Antibody Fv variants against an Acinetobacter DUF1311 protein

The target was a DUF1311 domain-containing protein from Acinetobacter. The site was a mostly helical surface with a short adjoining loop, presenting both nonpolar and polar side chains.

Target sequence: MEFEKILISKFGLGLLMIVMSNLSYAELVQKLSQTQYDQRLQQYTVQINETKKVLDDPSAKSDAATQKHAFCTRLKVYQQIADMSQANIKLGGANIMLMAANSFLERQKQSFTDSGMTEQVFCAASKVEH

Starting antibody Fv: VH: QVQLQESGPGLVKPSETLSLTCTVSGFSVSRNNLHWVRQAPGKGLEWLGVIFLYGNTNYNTPFTSRLTISVDTSKNQFSLKLSSVTAADTAVYYCARQLDFALAHWGQGTLVTVSS VL: EIVLTQSPDFQSVTPKEKVTITCRASQSVSKWLHWYQQKPDQSPKLLIKHASTLVSGIPSRFSGSGSGTDFTLTINSLEAEDAATYYCQQPYSMPYTFGQGTKLEIK

Computed backbone of the complex, before any changes:
């Protein structure tokens, strides 16, 4: 079994919502141990890799809505990596991941600016409700 | 041509604020991660901090309360302010540009002496 | 913070000899280690990035190797102009840190 396929348990998702509701808004970005950071980063990496099947595979035959959803998911995950890495900047590898994620996000922001579009407008219709 | 040039007073009195400017050409301060590094006479290199292209800063632990790094996009400059200086802050100060996660381009350095 | 310890602190070397300088990190930095050369009264100059990638314009007698905690800078045939102080540096964790330096002198 690949180490990179570790999933967040259903228990963790429900507990995370309760814990998040008990924190102030300014503390929503978590401080993590090195092990927790590496696990969370691996989970994000899995999510990014899933978008590659839609966006980066030249043999992919996805419709425009599926491509838009995959792209907007990729943006969200890179932002999560940047936020997590910034909050945990002293951990091993966090500085590298922050710079890599922000480089991607800045290139996409420039692309949106050049087209006269914003991420918020472009991605608003792609949210998964369930 | 990429160039970085430090400027500022060479002599600063104890307890005052050391203020330096790095003037750059060949690239934009707003598109780069920009660093300050210093070297006390006869000593090694000491990283002071960075200002990222997205505006955030990170400072070396001993300097978090005294150091400010900022950019002036209109002049294509970035600056260092180090408050409450002592003789221990006497050093050559370098500005540097990050490329590919490394400090690829350096200014020539400027000596700042802290003395009564 | 990650401490980088270089060895040796000093070395006096005959031209044309092979020189090896080591850098040991207090914890893994993967391949994220850079080498700089600083000649007297000059700014540091980037030689090698990412442990082993030679920077454009740097002579091929310079090479780097290693990963994790143990890294090596090699000068395969020393030239007189290589007399300098050499520093390793890591960007893997904040704060950035440098090794204490290795000074090379020509005999």
């Amino acid at each position: 079994m690949e180490f990179e396929k570790i999933l967040i348990s259903k228990f963790g998702l429900g507990l995370l919502m309760i814990v998040m509701s008990n924190l102030s808004y300014a503390e929503l970005v978590q401080k993590l141990s090195q092990t927790q950071y590496d696990q969370r980063l691996q989970q994000y990496t899995v999510q990014i890799n899933e978008t590659k099947k839609v966006l980066d595979d030249p043999s992919a035959k996805s419709d425009a809505a599926t491509q838009k959803h995959a792209f907007c998911t990729r943006l969200k995950v890179y932002q999560q990596i940047a936020d997590m890495s910034q909050a945990n900047i002293k951990l091993g590898g966090a500085n590298i991941m922050l710079m890599a994620a922000n480089s991607f996000l800045e290139r996409q922001k420039q692309s949106f600016t050049d087209s006269g579009m914003t991420e918020q407008v472009f991605c608003a219709a792609s949210k998964v409700e369930h | 041509q990429v160039q970085l040039q430090e400027s500022g007073p060479g002599l600063v009195k104890p307890s005052e604020t050391l203020s330096l400017t790095c003037t750059v050409s060949g690239f934009s301060v707003s598109r780069n991660n920009l660093h300050w590094v210093r070297q006390a006479p006869g000593k090694g290199l000491e990283w002071l901090g960075v200002i990222f292209l997205y505006g955030n800063t990170n400072y070396n632990t001993p300097f978090t309360s005294r150091l400010t790094i900022s950019v002036d996009t209109s002049k294509n400059q970035f600056s260092l302010k180090l408050s409450s200086v002592t003789a221990a802050d006497t050093a050559v100060y370098y500005c540097a540009r990050q490329l590919d996660f490394a400090l690829a381009h350096w200014g020539q350095g400027t000596l700042v002496t802290v003395s009564s | 913070e990650i401490v980088l310890t270089q060895s040796p602190d000093f070395q006096s070397v005959t031209p044309k000899e092979k020189v090896t300088i080591t850098c040991r990190a207090s914890q893994s930095v993967s391949k994220w280690l850079h080498w700089y050369q600083q000649k007297p009264d000059q700014s540091p100059k980037l030689l090698i990035k990412h442990a082993s990638t030679l920077v454009s314009g740097i002579p091929s007698r310079f090479s780097g190797s290693g990963s994790g905690t143990d890294f090596t800078l090699t000068i395969n045939s020393l030239e007189a102009e290589d007399a300098a102080t050499y520093y390793c540096q890591q960007p893997y964790s904040m704060p950035y840190t440098f090794g204490q330096g290795t000074k090379l002198e020509i005999k």

All structures and binding outcomes here were predicted computationally, not measured. Binder residues are marked HC (heavy chain) or LC (light chain) and numbered sequentially along each chain; unmarked residues belong to the target. Each round mutated the parent sequence, meaning the best design up to that point, and was compared with it.

In round 1, HC leucine 53 to histidine with LC methionine 94 to asparagine appeared strongly detrimental to predicted binding. HC Leu53 had rested against Glu106, and LC Met94 against Ile89 and Asn95. The variant could not be placed reliably on the target, so a loss of nonpolar packing was only an inference.

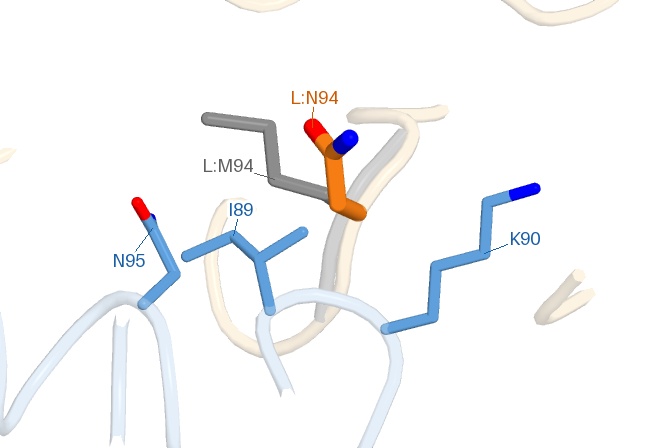
LC methionine 94 to asparagine, overlaid on the parent pose near Ile89, Lys90 and Asn95, with the old side chain gray, the new one orange and target residues blue. Dashes in these pictures mark polar contacts in a single prediction; the text counts only contacts that most of the models share.

In round 2, HC asparagine 33 to aspartate, HC phenylalanine 52 to tryptophan, HC asparagine 56 to serine and LC methionine 94 to phenylalanine were predicted to make a far poorer binder. No dependable structure emerged. The mutations may have put charge and extra bulk beside the nonpolar Met99, while shortening the HC 56 side chain that had hydrogen-bonded to Gln86.

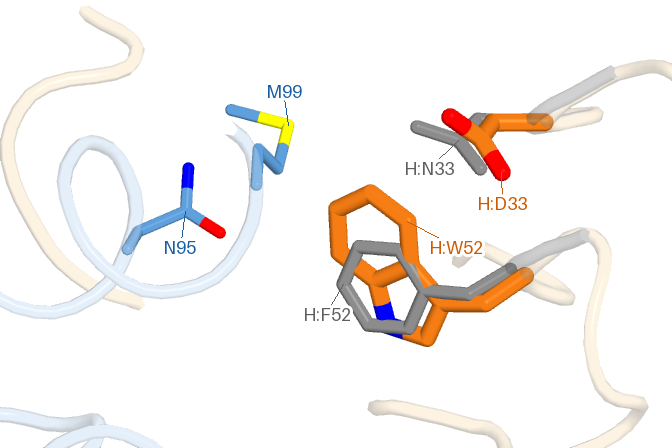
HC phenylalanine 52 to tryptophan and HC asparagine 33 to aspartate, overlaid near Asn95 and Met99.

Round 3 combined HC phenylalanine 52 to tryptophan, HC tyrosine 54 to aspartate, LC tryptophan 32 to tyrosine and LC tyrosine 92 to leucine. The predicted outcome was a large loss of affinity. The original rings had covered Met99, Leu98, Asn102, Ile96 and the loop glycines. With the new arrangement uncertain, no single mutation could be blamed.

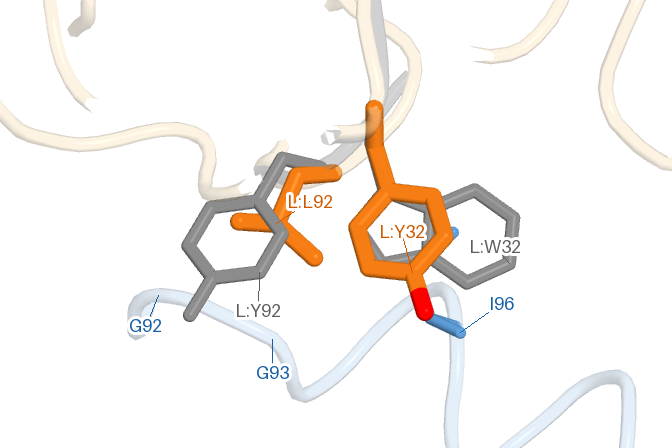
LC tyrosine 92 to leucine and LC tryptophan 32 to tyrosine, overlaid near Gly92, Gly93 and Ile96.

In round 4, LC tryptophan 32 to valine with LC tyrosine 92 to valine was a large loss for modelled binding. LC Trp32 had contacted Ile96, while LC Tyr92 lay over Gly92 and Gly93 and shared a backbone hydrogen bond with the latter. The new contacts were unresolved, but valine plausibly lacked the reach and flat surface of these rings.

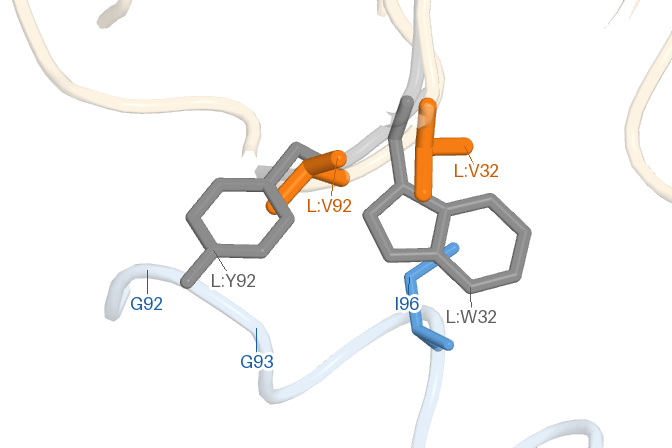
LC tyrosine 92 to valine and LC tryptophan 32 to valine, overlaid near Gly92, Gly93 and Ile96.

Introducing HC leucine 53 to arginine and LC tyrosine 92 to isoleucine in round 5 sharply decreased the computed affinity. Arginine could in principle pair with Glu106, but no credible complex supported this. The branched isoleucine may have fitted poorly against the glycines, which expose bare backbone.

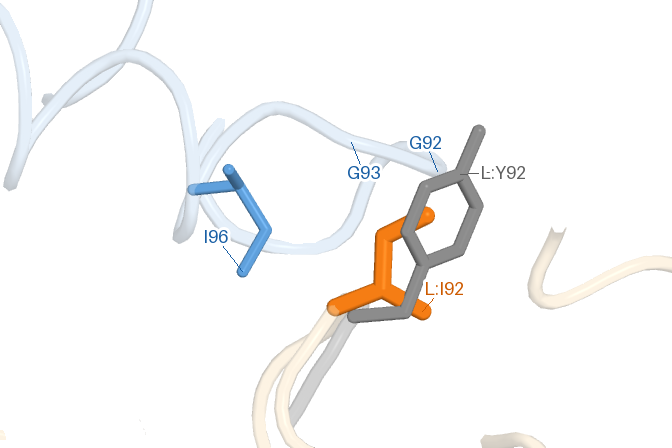
LC tyrosine 92 to isoleucine, overlaid near Gly92, Gly93 and Ile96.

Upon mutation of HC tyrosine 54 to threonine, LC proline 91 to histidine, LC tyrosine 92 to phenylalanine and LC methionine 94 to tryptophan in round 6, the complex was expected to form far less readily. Its geometry was undetermined. The LC Pro91 backbone had hydrogen-bonded to Asn95, and replacing this rigid residue while enlarging LC 94 may have reshaped the binder's loop.

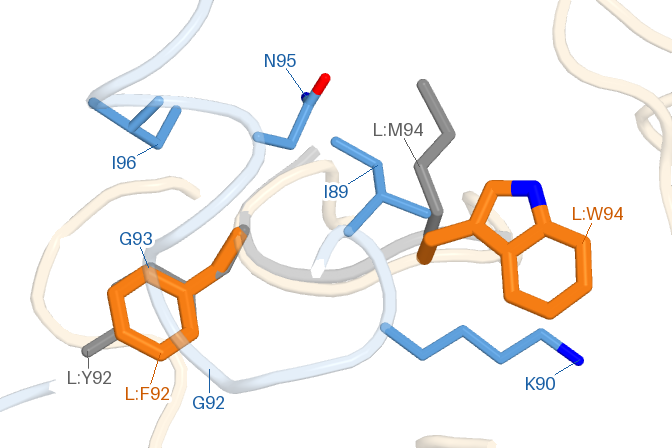
LC tyrosine 92 to phenylalanine and LC methionine 94 to tryptophan, overlaid near Ile89, Gly92, Gly93 and Asn95.

In round 7, HC leucine 53 to arginine, HC phenylalanine 101 to asparagine, LC tryptophan 32 to isoleucine and LC methionine 94 to leucine appeared highly detrimental to predicted binding. HC Phe101 had covered Ile96 and Met99, with LC Trp32 also meeting Ile96. Removing both rings probably weakened this hydrophobic cluster, although no trustworthy model showed it.

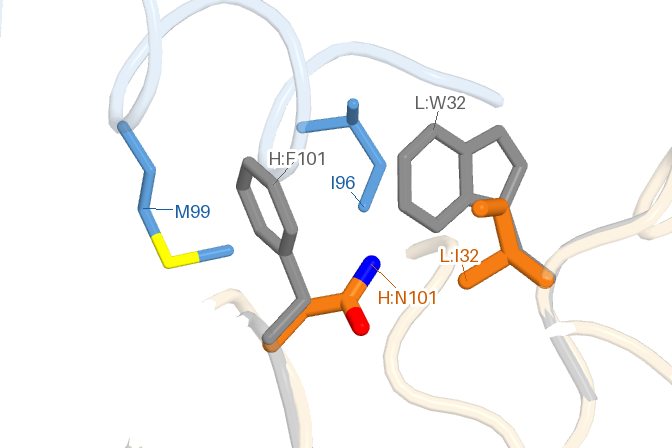
HC phenylalanine 101 to asparagine and LC tryptophan 32 to isoleucine, overlaid near Ile96 and Met99.

In round 8, HC phenylalanine 52 to tryptophan, HC tyrosine 54 to methionine, HC asparagine 56 to leucine and LC tyrosine 92 to arginine were predicted to leave a much poorer binder. Its placement was unclear, and so was the cause, though a leucine side chain cannot hydrogen-bond to Gln86.

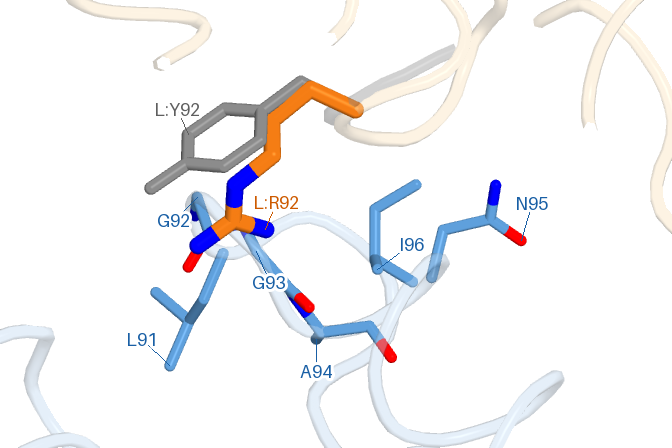
LC tyrosine 92 to arginine, overlaid near Leu91 through Ile96.

Round 9 tested HC phenylalanine 101 to tyrosine, LC tyrosine 92 to histidine, LC serine 93 to isoleucine and LC tyrosine 96 to phenylalanine. The prediction was a large loss of affinity, without a reliable structure. Hydroxyl groups may have mattered: one was added beside the nonpolar Ile96 and Met99, and another was removed from LC Tyr96, which had hydrogen-bonded to Asn95. The starting design remained the parent sequence.

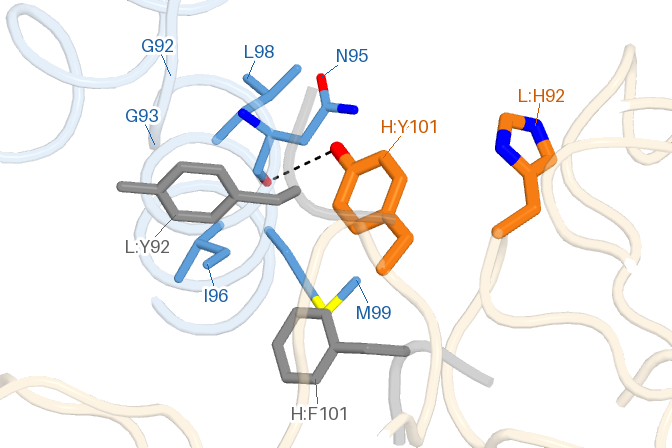
HC phenylalanine 101 to tyrosine and LC tyrosine 92 to histidine, near Gly92, Gly93, Ile96 and Met99.

In round 10, HC phenylalanine 52 to asparagine with HC tyrosine 54 to arginine was a gain for modelled binding. HC Asn52 gave up the ring's packing against Met99 and only grazed Gln86 and Asn102. HC Arg54 kept the tyrosine's contact with Asn102 but not with Leu98. These reduced contacts did not explain the gain. Both mutations were carried forward.

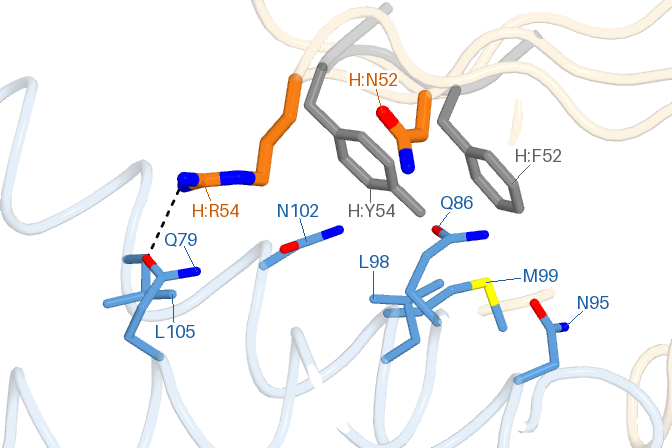
HC tyrosine 54 to arginine and HC phenylalanine 52 to asparagine, near Gln86, Leu98, Met99 and Asn102.

Introducing HC glutamine 98 to threonine and LC serine 93 to tyrosine in round 11 greatly increased the predicted affinity. LC Ser93 had hydrogen-bonded to the Lys90 backbone, whereas the tyrosine lay against Leu91 and Gly92. The smaller HC Thr98 largely withdrew from Met99. Elsewhere, HC Arg31 reached Glu106, HC Phe101 reached Ala100 and LC Pro91 reached Ile96. Wider coverage of the target loop and closer seating may both have contributed. This variant became the parent sequence.

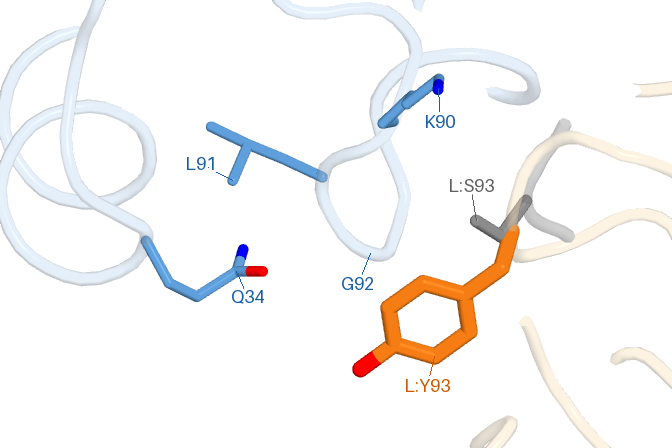
LC serine 93 to tyrosine, near Gln34, Lys90, Leu91 and Gly92.

Upon mutation of LC tryptophan 32 to isoleucine and LC tyrosine 92 to arginine in round 12, the complex was predicted to form much less readily. LC Ile32 still met Ile96, and HC Asn33 gained contact with Met99. LC Arg92 retained the Gly92 contact and the backbone hydrogen bond to Gly93, but no longer packed against Gly93. This suggested that aromatic surface mattered at one or both positions. Neither mutation was kept.

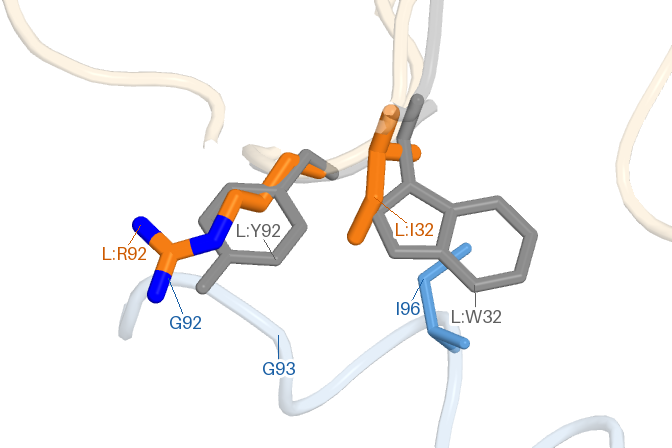
LC tyrosine 92 to arginine and LC tryptophan 32 to isoleucine, near Gly92, Gly93 and Ile96.

In round 13, HC asparagine 52 to proline with LC tyrosine 93 to asparagine appeared severely detrimental to computed binding. HC Pro52 had no consistent contact, and LC Asn93 exchanged packing against Leu91 and Gly92 for a hydrogen bond to the Gly93 backbone. HC Arg54 gained a backbone hydrogen bond to Asn102, contact with Leu105 and a salt bridge to Glu106. The lost ring, proline's backbone constraint or both presumably outweighed these additions, and the parent sequence stood.

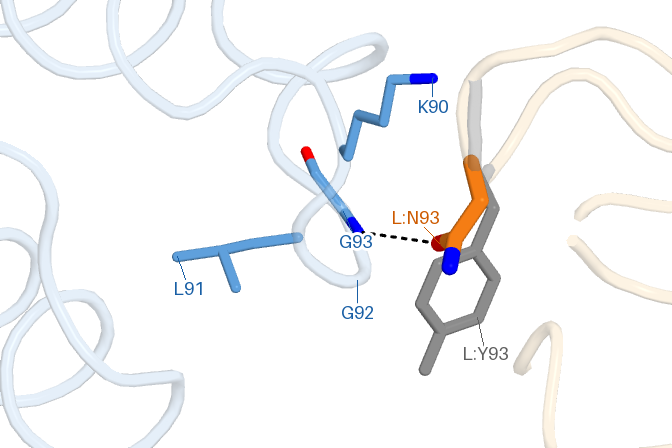
LC tyrosine 93 to asparagine near Lys90 through Gly93, with the parent overlaid on the variant's pose.

In round 14, HC leucine 53 to glutamine and HC asparagine 58 to aspartate were predicted to leave binding about unchanged. HC Gln53 retained contact with Asn102 but lost Glu106, and HC Asp58 traded contact with Ile89 for a salt bridge to Lys90. HC Asn33 also met Met99, and HC Arg54 hydrogen-bonded to the Ala82 backbone. Gains and losses may have cancelled, and the mutations were not retained.

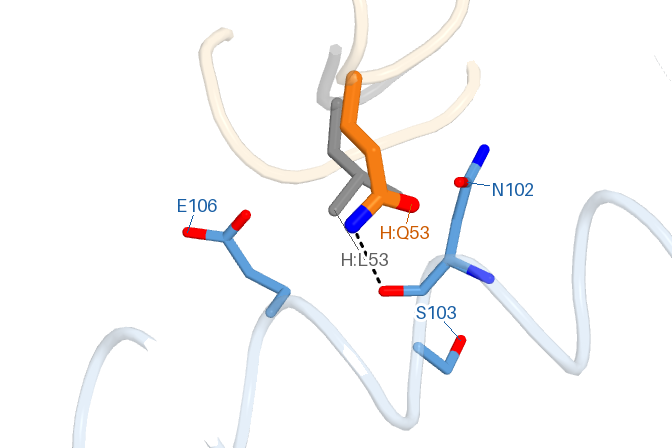
HC leucine 53 to glutamine, near Asn102, Ser103 and Glu106.

Round 15 combined HC arginine 31 to lysine, HC asparagine 52 to phenylalanine, LC tryptophan 32 to tyrosine and LC valine 55 to glutamate. The predicted outcome was a gain of affinity. HC Lys31 stayed against Glu106 and added a hydrogen bond to Gln110. The restored HC Phe52 engaged Ile89, Leu98 and Met99, where asparagine had made only glancing contacts. LC Tyr32 preserved the Ile96 contact, and neither residue at LC 55 consistently reached the target. HC Asn33 and HC Thr98 closed on Met99 and LC Tyr96 on Asn95, while LC Pro91 lost Ile96. Added packing plausibly helped, but no mutation was isolated. All were kept.

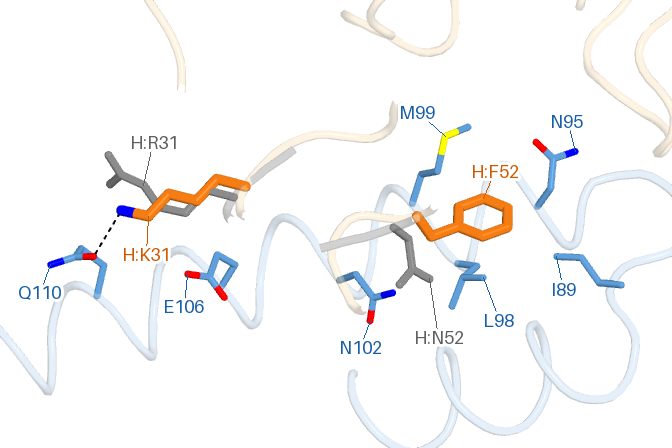
HC asparagine 52 to phenylalanine and HC arginine 31 to lysine, near Ile89, Leu98, Met99, Glu106 and Gln110.

The round 15 variant was the best overall, with a confidently modelled interface and far better predicted binding than the start. It differed from the start by HC Lys31, HC Arg54, HC Thr98, LC Tyr32, LC Glu55 and LC Tyr93.

Final sequence: VH: QVQLQESGPGLVKPSETLSLTCTVSGFSVSKNNLHWVRQAPGKGLEWLGVIFLRGNTNYNTPFTSRLTISVDTSKNQFSLKLSSVTAADTAVYYCARTLDFALAHWGQGTLVTVSS VL: EIVLTQSPDFQSVTPKEKVTITCRASQSVSKYLHWYQQKPDQSPKLLIKHASTLESGIPSRFSGSGSGTDFTLTINSLEAEDAATYYCQQPYYMPYTFGQGTKLEIK

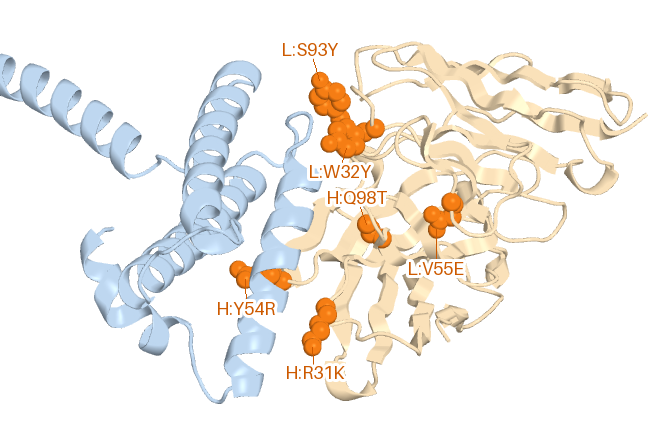
The final complex, with the target pale blue, the binder pale orange and side chains that differ from the start as orange spheres.

Overall, the predictions favored aromatic side chains over the nonpolar helical patch and its neighboring loop. HC Phe101 and HC Phe52 covered Met99 and its surroundings, although asparagine was tolerated at HC 52. Tyrosine or tryptophan at LC 32 met Ile96, and LC Tyr92 and LC Tyr93 lay over Leu91 through Gly93. Asn95 was held by LC Met94 and by hydrogen bonds from LC Tyr96 and the LC Pro91 backbone. At the polar rim, the favored design placed HC Asn56 at Gln86, HC Leu53 and HC Arg54 at Asn102, and HC Lys31 at Glu106 and Gln110.

The predictions disfavored variants with aliphatic residues at LC 32, tryptophan or proline at HC 52, or replacements of HC Phe101, LC Tyr92, LC Tyr93 or LC Met94, though each was tested only alongside other mutations. They favored keeping the aromatic packing over exchanging it for additional hydrogen bonds or salt bridges.